# A nanobody against archaeal large ribosomal subunit protein uL13

Target sequence: MMIFDADGAIFGRVSTTVAKALLKGEDVVVVNAEKIIISGDPTQTVDRFKVRRALVNKANPQHAPHFPRRPDMLVRRMFRGMLPFYKQTGRDAYKRLKVYMEVPTEFEAQMAKATKFEKKVPRKFITILDISRELGWYGNKE

Starting nanobody, numbered sequentially along the chain: QVQLQESGGGLVQAGGSLRLSCAASGSITKIDRMGWYRQAPGKQREFVAISNEYTTLYAGSVKGRFTISRDNAKNTVYLQMNSLEPEDTAVYYCNVDADDEEYWGQGTQVTVSA

Predicted starting complex, target first:
Amino acid sequence: MMIFDADGAIFGRVSTTVAKALLKGEDVVVVNAEKIIISGDPTQTVDRFKVRRALVNKANPQHAPHFPRRPDMLVRRMFRGMLPFYKQTGRDAYKRLKVYMEVPTEFEAQMAKATKFEKKVPRKFITILDISRELGWYGNKE
Amino acid sequence: QVQLQESGGGLVQAGGSLRLSCAASGSITKIDRMGWYRQAPGKQREFVAISNEYTTLYAGSVKGRFTISRDNAKNTVYLQMNSLEPEDTAVYYCNVDADDEEYWGQGTQVTVSA
Repeated sequence: MMIFDADGAIFGRVSTTVAKALLKGEDVVVVNAEKIIISGDPTQTVDRFKVRRALVNKANPQHAPHFPRRPDMLVRRMFRGMLPFYKQTGRDAYKRLKVYMEVPTEFEAQMAKATKFEKKVPRKFITILDISRELGWYGNKE
Repeated sequence: QVQLQESGGGLVQAGGSLRLSCAASGSITKIDRMGWYRQAPGKQREFVAISNEYTTLYAGSVKGRFTISRDNAKNTVYLQMNSLEPEDTAVYYCNVDADDEEYWGQGTQVTVSA
């Protein structure tokens, strides 16, 4: 099992590293997923997620899960796009992935061994948390 | 053309506070990002605090002590620096991304004495 601390990390770096570990057969835990940074123009990024959510929800209104708004579920769904989901190996890899907001109590002792990422702030950016809020998620005062 | 006017630096004792300000003037349609970087002698320039329309980020070393804020009517960004330590001593640079162009201030010295 590998634990990745995604706090302040750029999504592309996190997703590539996580996907490689999953495809090697590792169980993967990602924490602080809401603090992941998406590089690029923030307004265009928000609009892209809104469009994608609207298309998915209309295509399967009765029988498909909605495109998620909650940061951990959103990030997990985005990692799916980095896996060869048309193959059993990609689907099995996805099953080994767990994604969390913040750091769950059960993993606090293991954070000293967590893989960390370089924290470079791009010129244009938005966090997963703020994307989730723009999609309508408010966290129920967790 | 955009011009940046920084102010608020100076000498302060450890535990003290300073408020930096940076006003952007000129022909500006949209400010995409405003923020602060700093450079201590002999060190690389480092990110301090950045704010865009959706997100505010702080460097780990200043989180909880520094607060960035914006007055959009004046195109001005502020950095409230509390609980200052000698390691906060640096030249602080305003950084503004406006109309797809990046601008840097001249820098303002902040010195924190023990």

All structures and binding changes described here come from computation, and none has been observed experimentally.

## CDR3 and the target's Arg123

The first mutant is D97S. In the starting nanobody, Asp97 of CDR3 forms a salt bridge with Arg123, in a loop of the target. The mutant is a better predicted binder and becomes the parent. Ser97 simply rests against Arg123, and the binder's Asn52 gains contact with target Phe125. The salt bridge may not have repaid the cost of stripping water from the carboxylate.

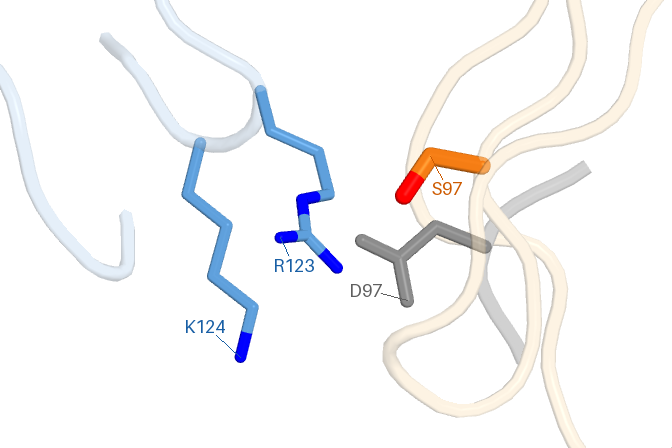
D97S beside target Arg123 and Lys124, with the old side chain gray, the new one orange and the target's residues blue. Throughout, dashed lines are the polar contacts of just the one model drawn; only those that persist from model to model count as bonds in the text.

## CDR2 along the Phe125 strand

T55S removes a methyl group from CDR2. Thr55 touches target Phe125 and Thr127, and hydrogen-bonds to the Thr127 backbone and to Asp130. Predicted binding is stronger, so the change stays. Serine keeps the hydrogen bonds and the Phe125 contact, giving up only the packing against Thr127. The hydroxyl seems to be what matters, and it may settle more easily without the branch.

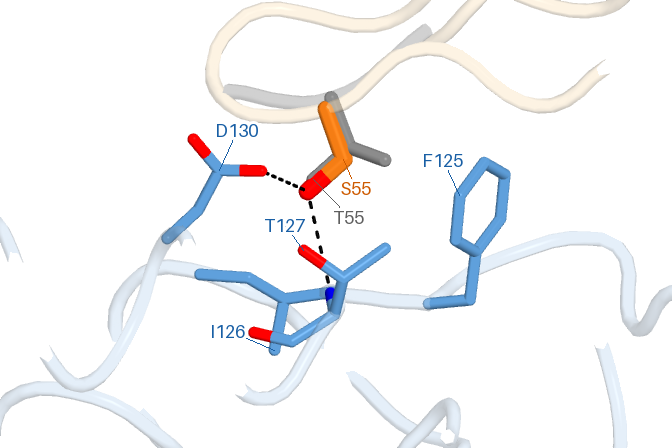
T55S with target Phe125, Ile126, Thr127 and Asp130.

N52Q lengthens Asn52, which lies against target Phe125 and hydrogen-bonds to its backbone. This mutant ranks far lower than the parent and is dropped. The model cannot place it reliably on the target. Glutamine offers the same amide, so the likely trouble is an extra methylene with little room beside the strand.

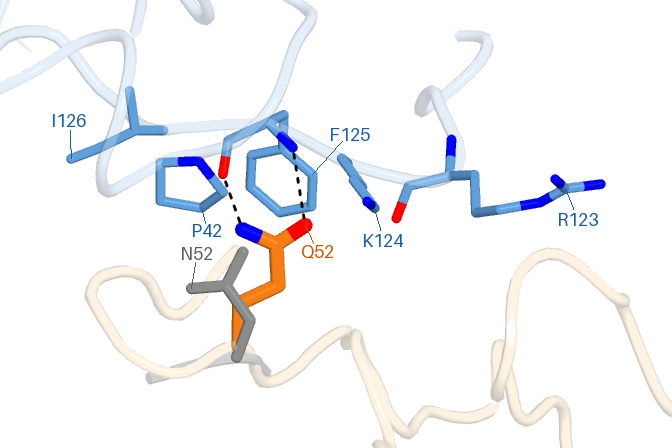
N52Q near target Pro42 and the stretch from Arg123 to Ile126.

D32N/N52K changes the same asparagine along with Asp32 of CDR1, which only grazes target Lys124. The pair is expected to be a much weaker binder, and the parent stands. No dependable complex emerges. The two effects cannot be separated, though a long lysine at 52 would plausibly meet the same difficulty as glutamine.

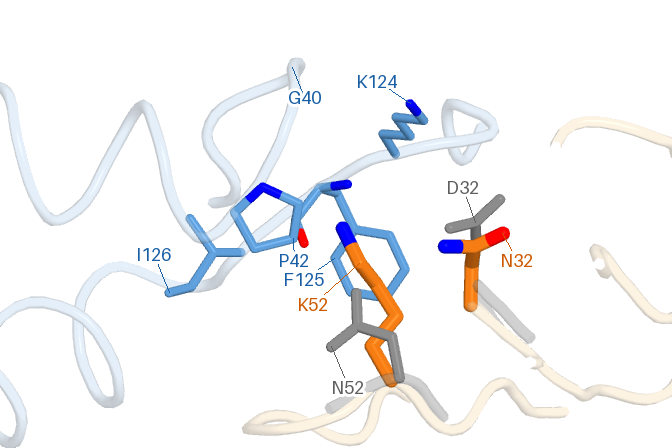
D32N/N52K overlaid on the parent's pose, with target Gly40, Pro42, Lys124, Phe125 and Ile126.

## Around the Val121–Arg123 loop and the adjoining strand

S97M puts a long, nonpolar side chain where the binder's serine meets target Arg123. It ranks higher and takes over as parent. Met97 lies against the same arginine. An arginine has a hydrocarbon stem and a flat guanidinium face, and a flexible methionine can probably cover more of that surface than serine does.

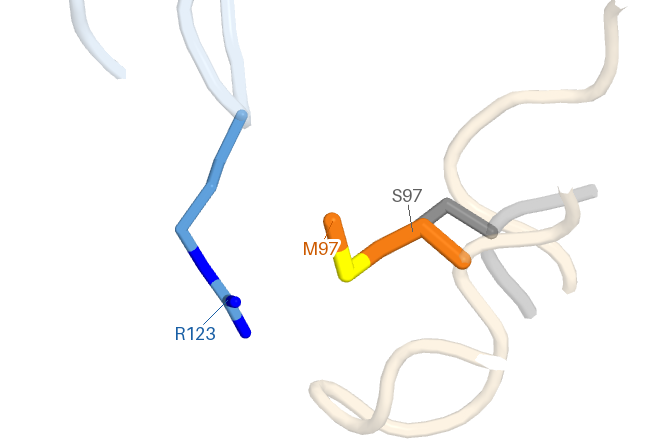
S97M against target Arg123.

N52Q now returns in the Met97 background, where Asn52 still touches target Phe125 and bonds to its backbone. Predicted binding is again far weaker, and the change is discarded. As before, there is no trustworthy placement, which suggests a local problem that methionine in CDR3 cannot offset.

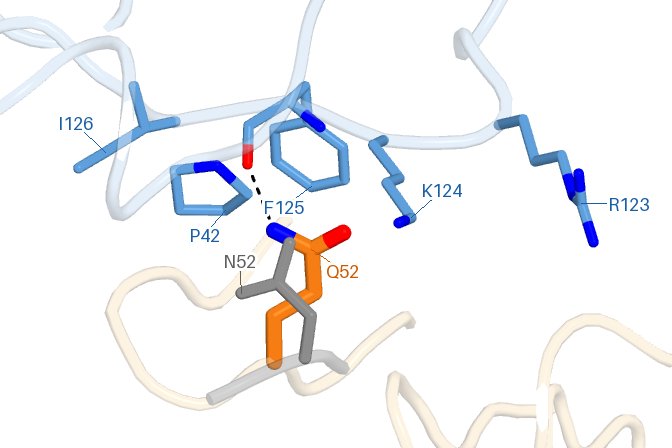
N52Q in the Met97 background, with target Pro42, Arg123, Lys124, Phe125 and Ile126.

R33E/S55I alters both CDR1 and CDR2. Arg33 hydrogen-bonds to the backbone of target Pro122, while Ser55 touches Phe125 and bonds to Thr127 and Asp130. The result is a far poorer predicted binder and is set aside. Its position on the target is uncertain. Glutamate cannot donate a hydrogen bond as arginine does, and isoleucine has no hydroxyl, so either change could be responsible.

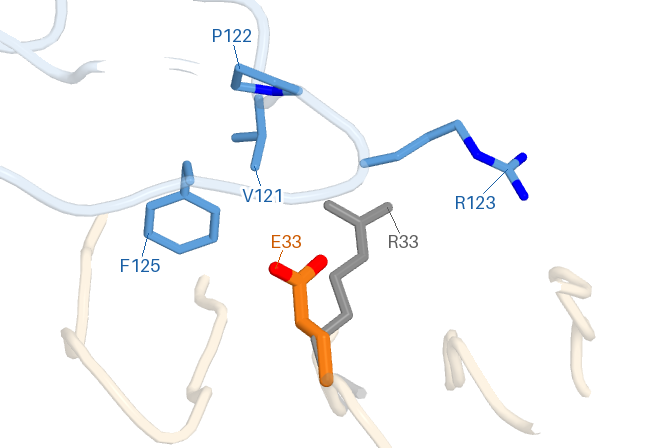
R33E from the double mutant, overlaid on the parent's pose near target Val121, Pro122, Arg123 and Phe125.

M97E replaces the methionine lying against target Arg123 with an acid of similar length. The mutant is expected to be a weaker binder, so Met97 remains. Glu97 does form a salt bridge with Arg123, yet as with the original aspartate, the pairing appears to be worth less than an uncharged contact. The binder's CDR3 is already rich in acids, and another may add repulsion.

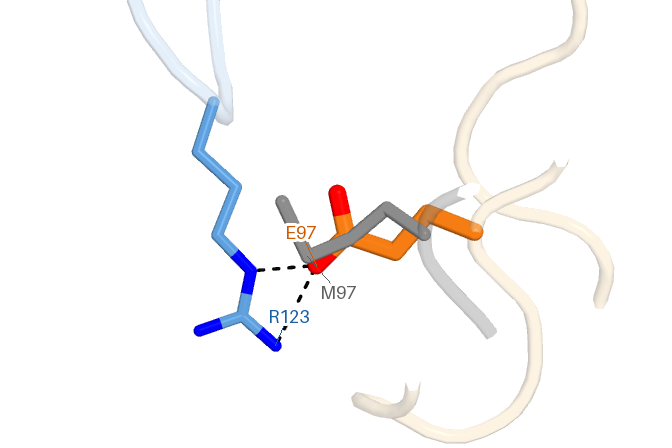
M97E beside target Arg123.

R33I changes only Arg33, the binder's link to the backbone of target Pro122. It ranks far below the parent and is not kept. The model finds no convincing way to dock it. Isoleucine can neither reach as far nor donate a hydrogen bond, and losing the arginine might also be enough to explain R33E/S55I.

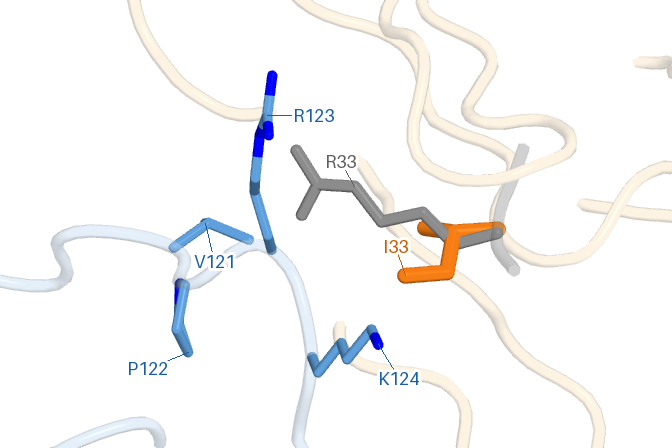
R33I near target Val121, Pro122, Arg123 and Lys124.

N52G removes the side chain that meets target Phe125 and its backbone. Predicted binding is essentially unchanged, and the parent keeps its asparagine. Gly52 hardly reaches Phe125, while the binder's neighboring Glu53 comes to rest on target Pro42, perhaps compensating. Taken with glutamine and lysine, this suggests that avoiding extra length at 52 matters more than keeping the hydrogen bond.

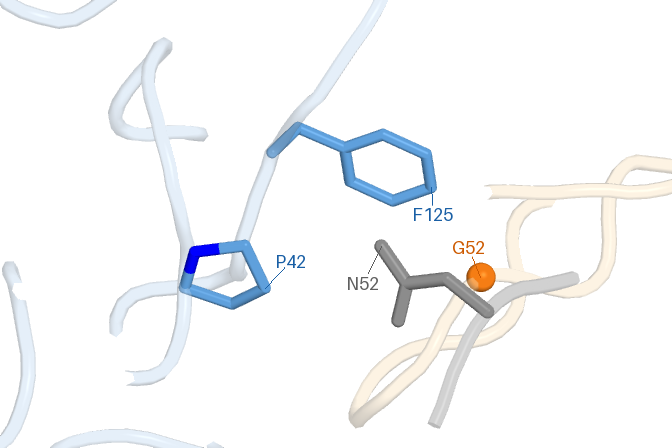
N52G with target Pro42 and Phe125.

D100L takes a charge out of CDR3. Asp100 makes a salt bridge with target Lys124 and a main-chain hydrogen bond to Arg123. The mutant is a poorer predicted binder and goes no further. Leu100 retains the hydrogen bond but loses the salt bridge, and the binder's Tyr54 slips off target Val46. Unlike the acid at 97, this one seems to earn its place.

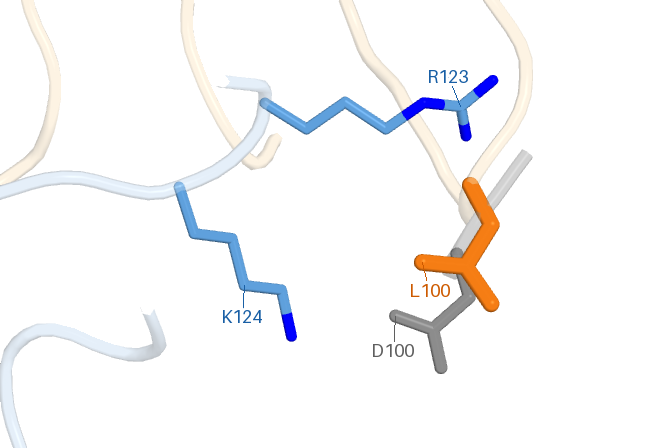
D100L beside target Arg123 and Lys124.

## CDR2 and CDR3 on the same stretch of target

S55D/D100K changes Ser55, which bonds to target Thr127 and Asp130, and Asp100, the partner of target Lys124. Predicted binding is far weaker, and neither change is retained. The model gives no reliable arrangement. On the parent's geometry, Asp55 would face Asp130 and Lys100 would face Lys124, so repulsion at either site is a reasonable guess.

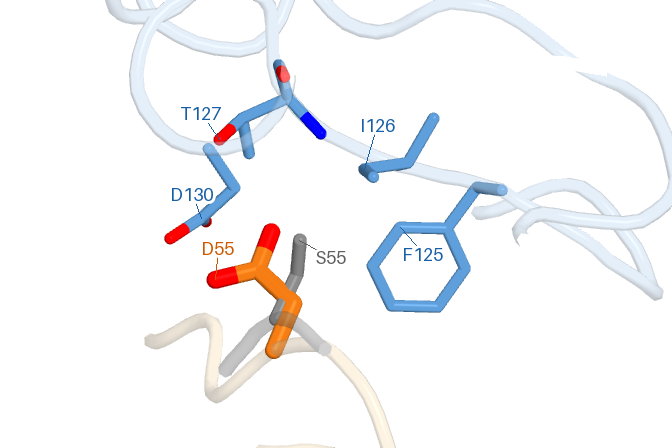
S55D from the double mutant, overlaid on the parent's pose with target Phe125, Ile126, Thr127 and Asp130.

I50L/E102D combines conservative changes in the two loops. Ile50 sits against target Val121 and Phe125, and Glu102 only brushes Arg123. This mutant is expected to be a stronger binder and becomes the parent. Leu50 keeps the same hydrophobic partners, and Asp102 forms a salt bridge with Arg123. That arginine also gains a salt bridge from the binder's Asp100 and a hydrogen bond to its backbone from Arg33, while the binder's Leu57 leaves Val121. The richer network around Arg123 may explain the gain, but neither change is tested alone.

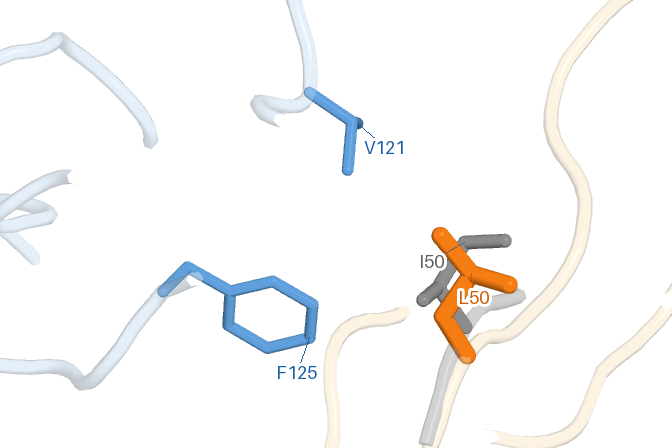
I50L from the double mutant, against target Val121 and Phe125.

S55L/D100E replaces the serine bonded to target Thr127 and Asp130, and lengthens the aspartate that now pairs with both Arg123 and Lys124. It ranks far lower, leaving the parent in place. No credible pose is found. Leucine adds bulk and removes the hydroxyl, while glutamate could carry the charge out of position, and their shares are unknown.

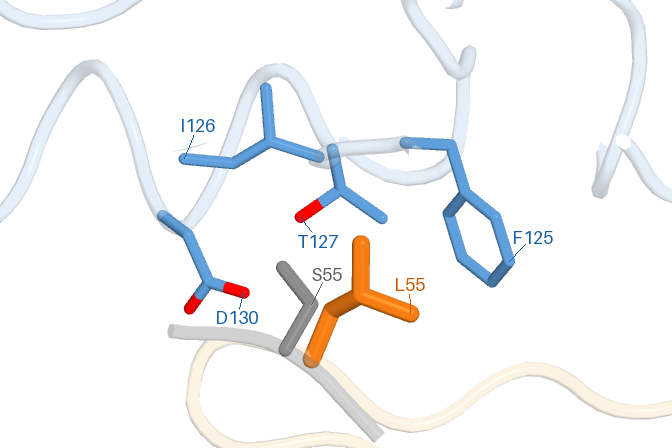
S55L from the double mutant, with target Phe125, Ile126, Thr127 and Asp130.

M97D restores the starting residue where Met97 now lies against target Arg123 and Lys124. The mutant is a much poorer predicted binder and is rejected. Asp97 regains its salt bridge with Arg123, but the binder's Asp102 loses its own. The acids probably compete for the arginine, and the methionine's packing is gone as well.

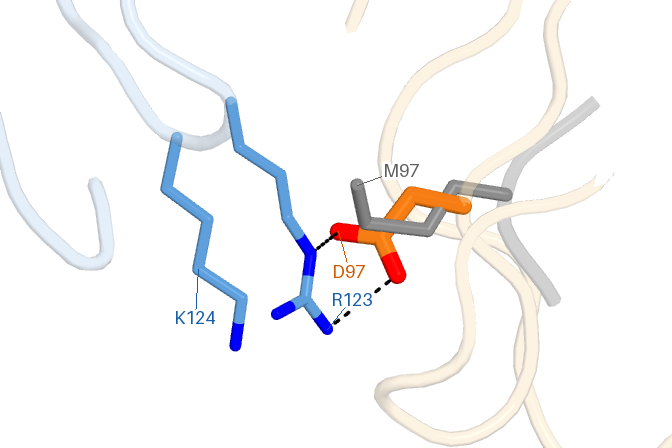
M97D beside target Arg123 and Lys124.

## What the target asks of a binder

The best design carries I50L/T55S/D97M/E102D. Its predicted binding is far stronger than that of the start, with moderate confidence in the modelled interface.

Final sequence: QVQLQESGGGLVQAGGSLRLSCAASGSITKIDRMGWYRQAPGKQREFVALSNEYSTLYAGSVKGRFTISRDNAKNTVYLQMNSLEPEDTAVYYCNVMADDEDYWGQGTQVTVSA

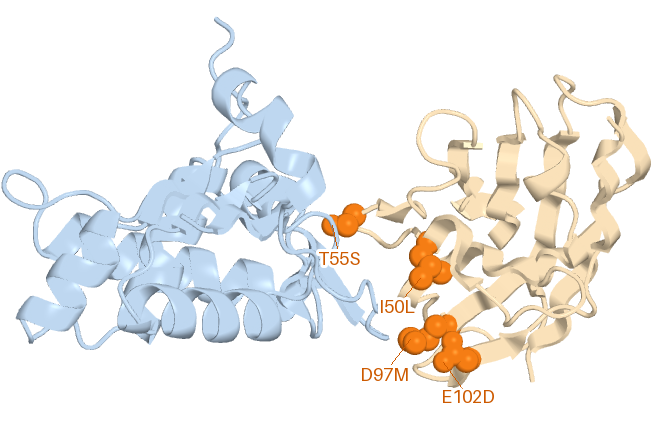
The final complex, with the target pale blue, the binder pale orange and the side chains that differ from the start as orange spheres.

The predictions favor a mixed surface around the target's Arg123 and Lys124: acids at binder positions 100 and 102, an uncharged residue at 97, where methionine does best among those tried, and Arg33 reaching the loop's backbone. An acid at 97 is disfavored even though it forms a salt bridge, as is losing Arg33 or the charge at 100.

The target's Val121 and Phe125 are covered by hydrophobic side chains from the binder's Phe47, Leu50 and Leu57, while its Tyr54 lies against target Pro42, Thr43, Val46, Ile126 and Glu134. Positions 47, 54 and 57 are never varied, so their importance is inferred from contacts alone.

Along the strand, the predictions favor small residues: asparagine or glycine at 52, and serine at 55 to hydrogen-bond with target Thr127 and Asp130. Longer side chains at 52 are best avoided. Bulky or acidic ones at 55 also look risky, although they appear only alongside other changes.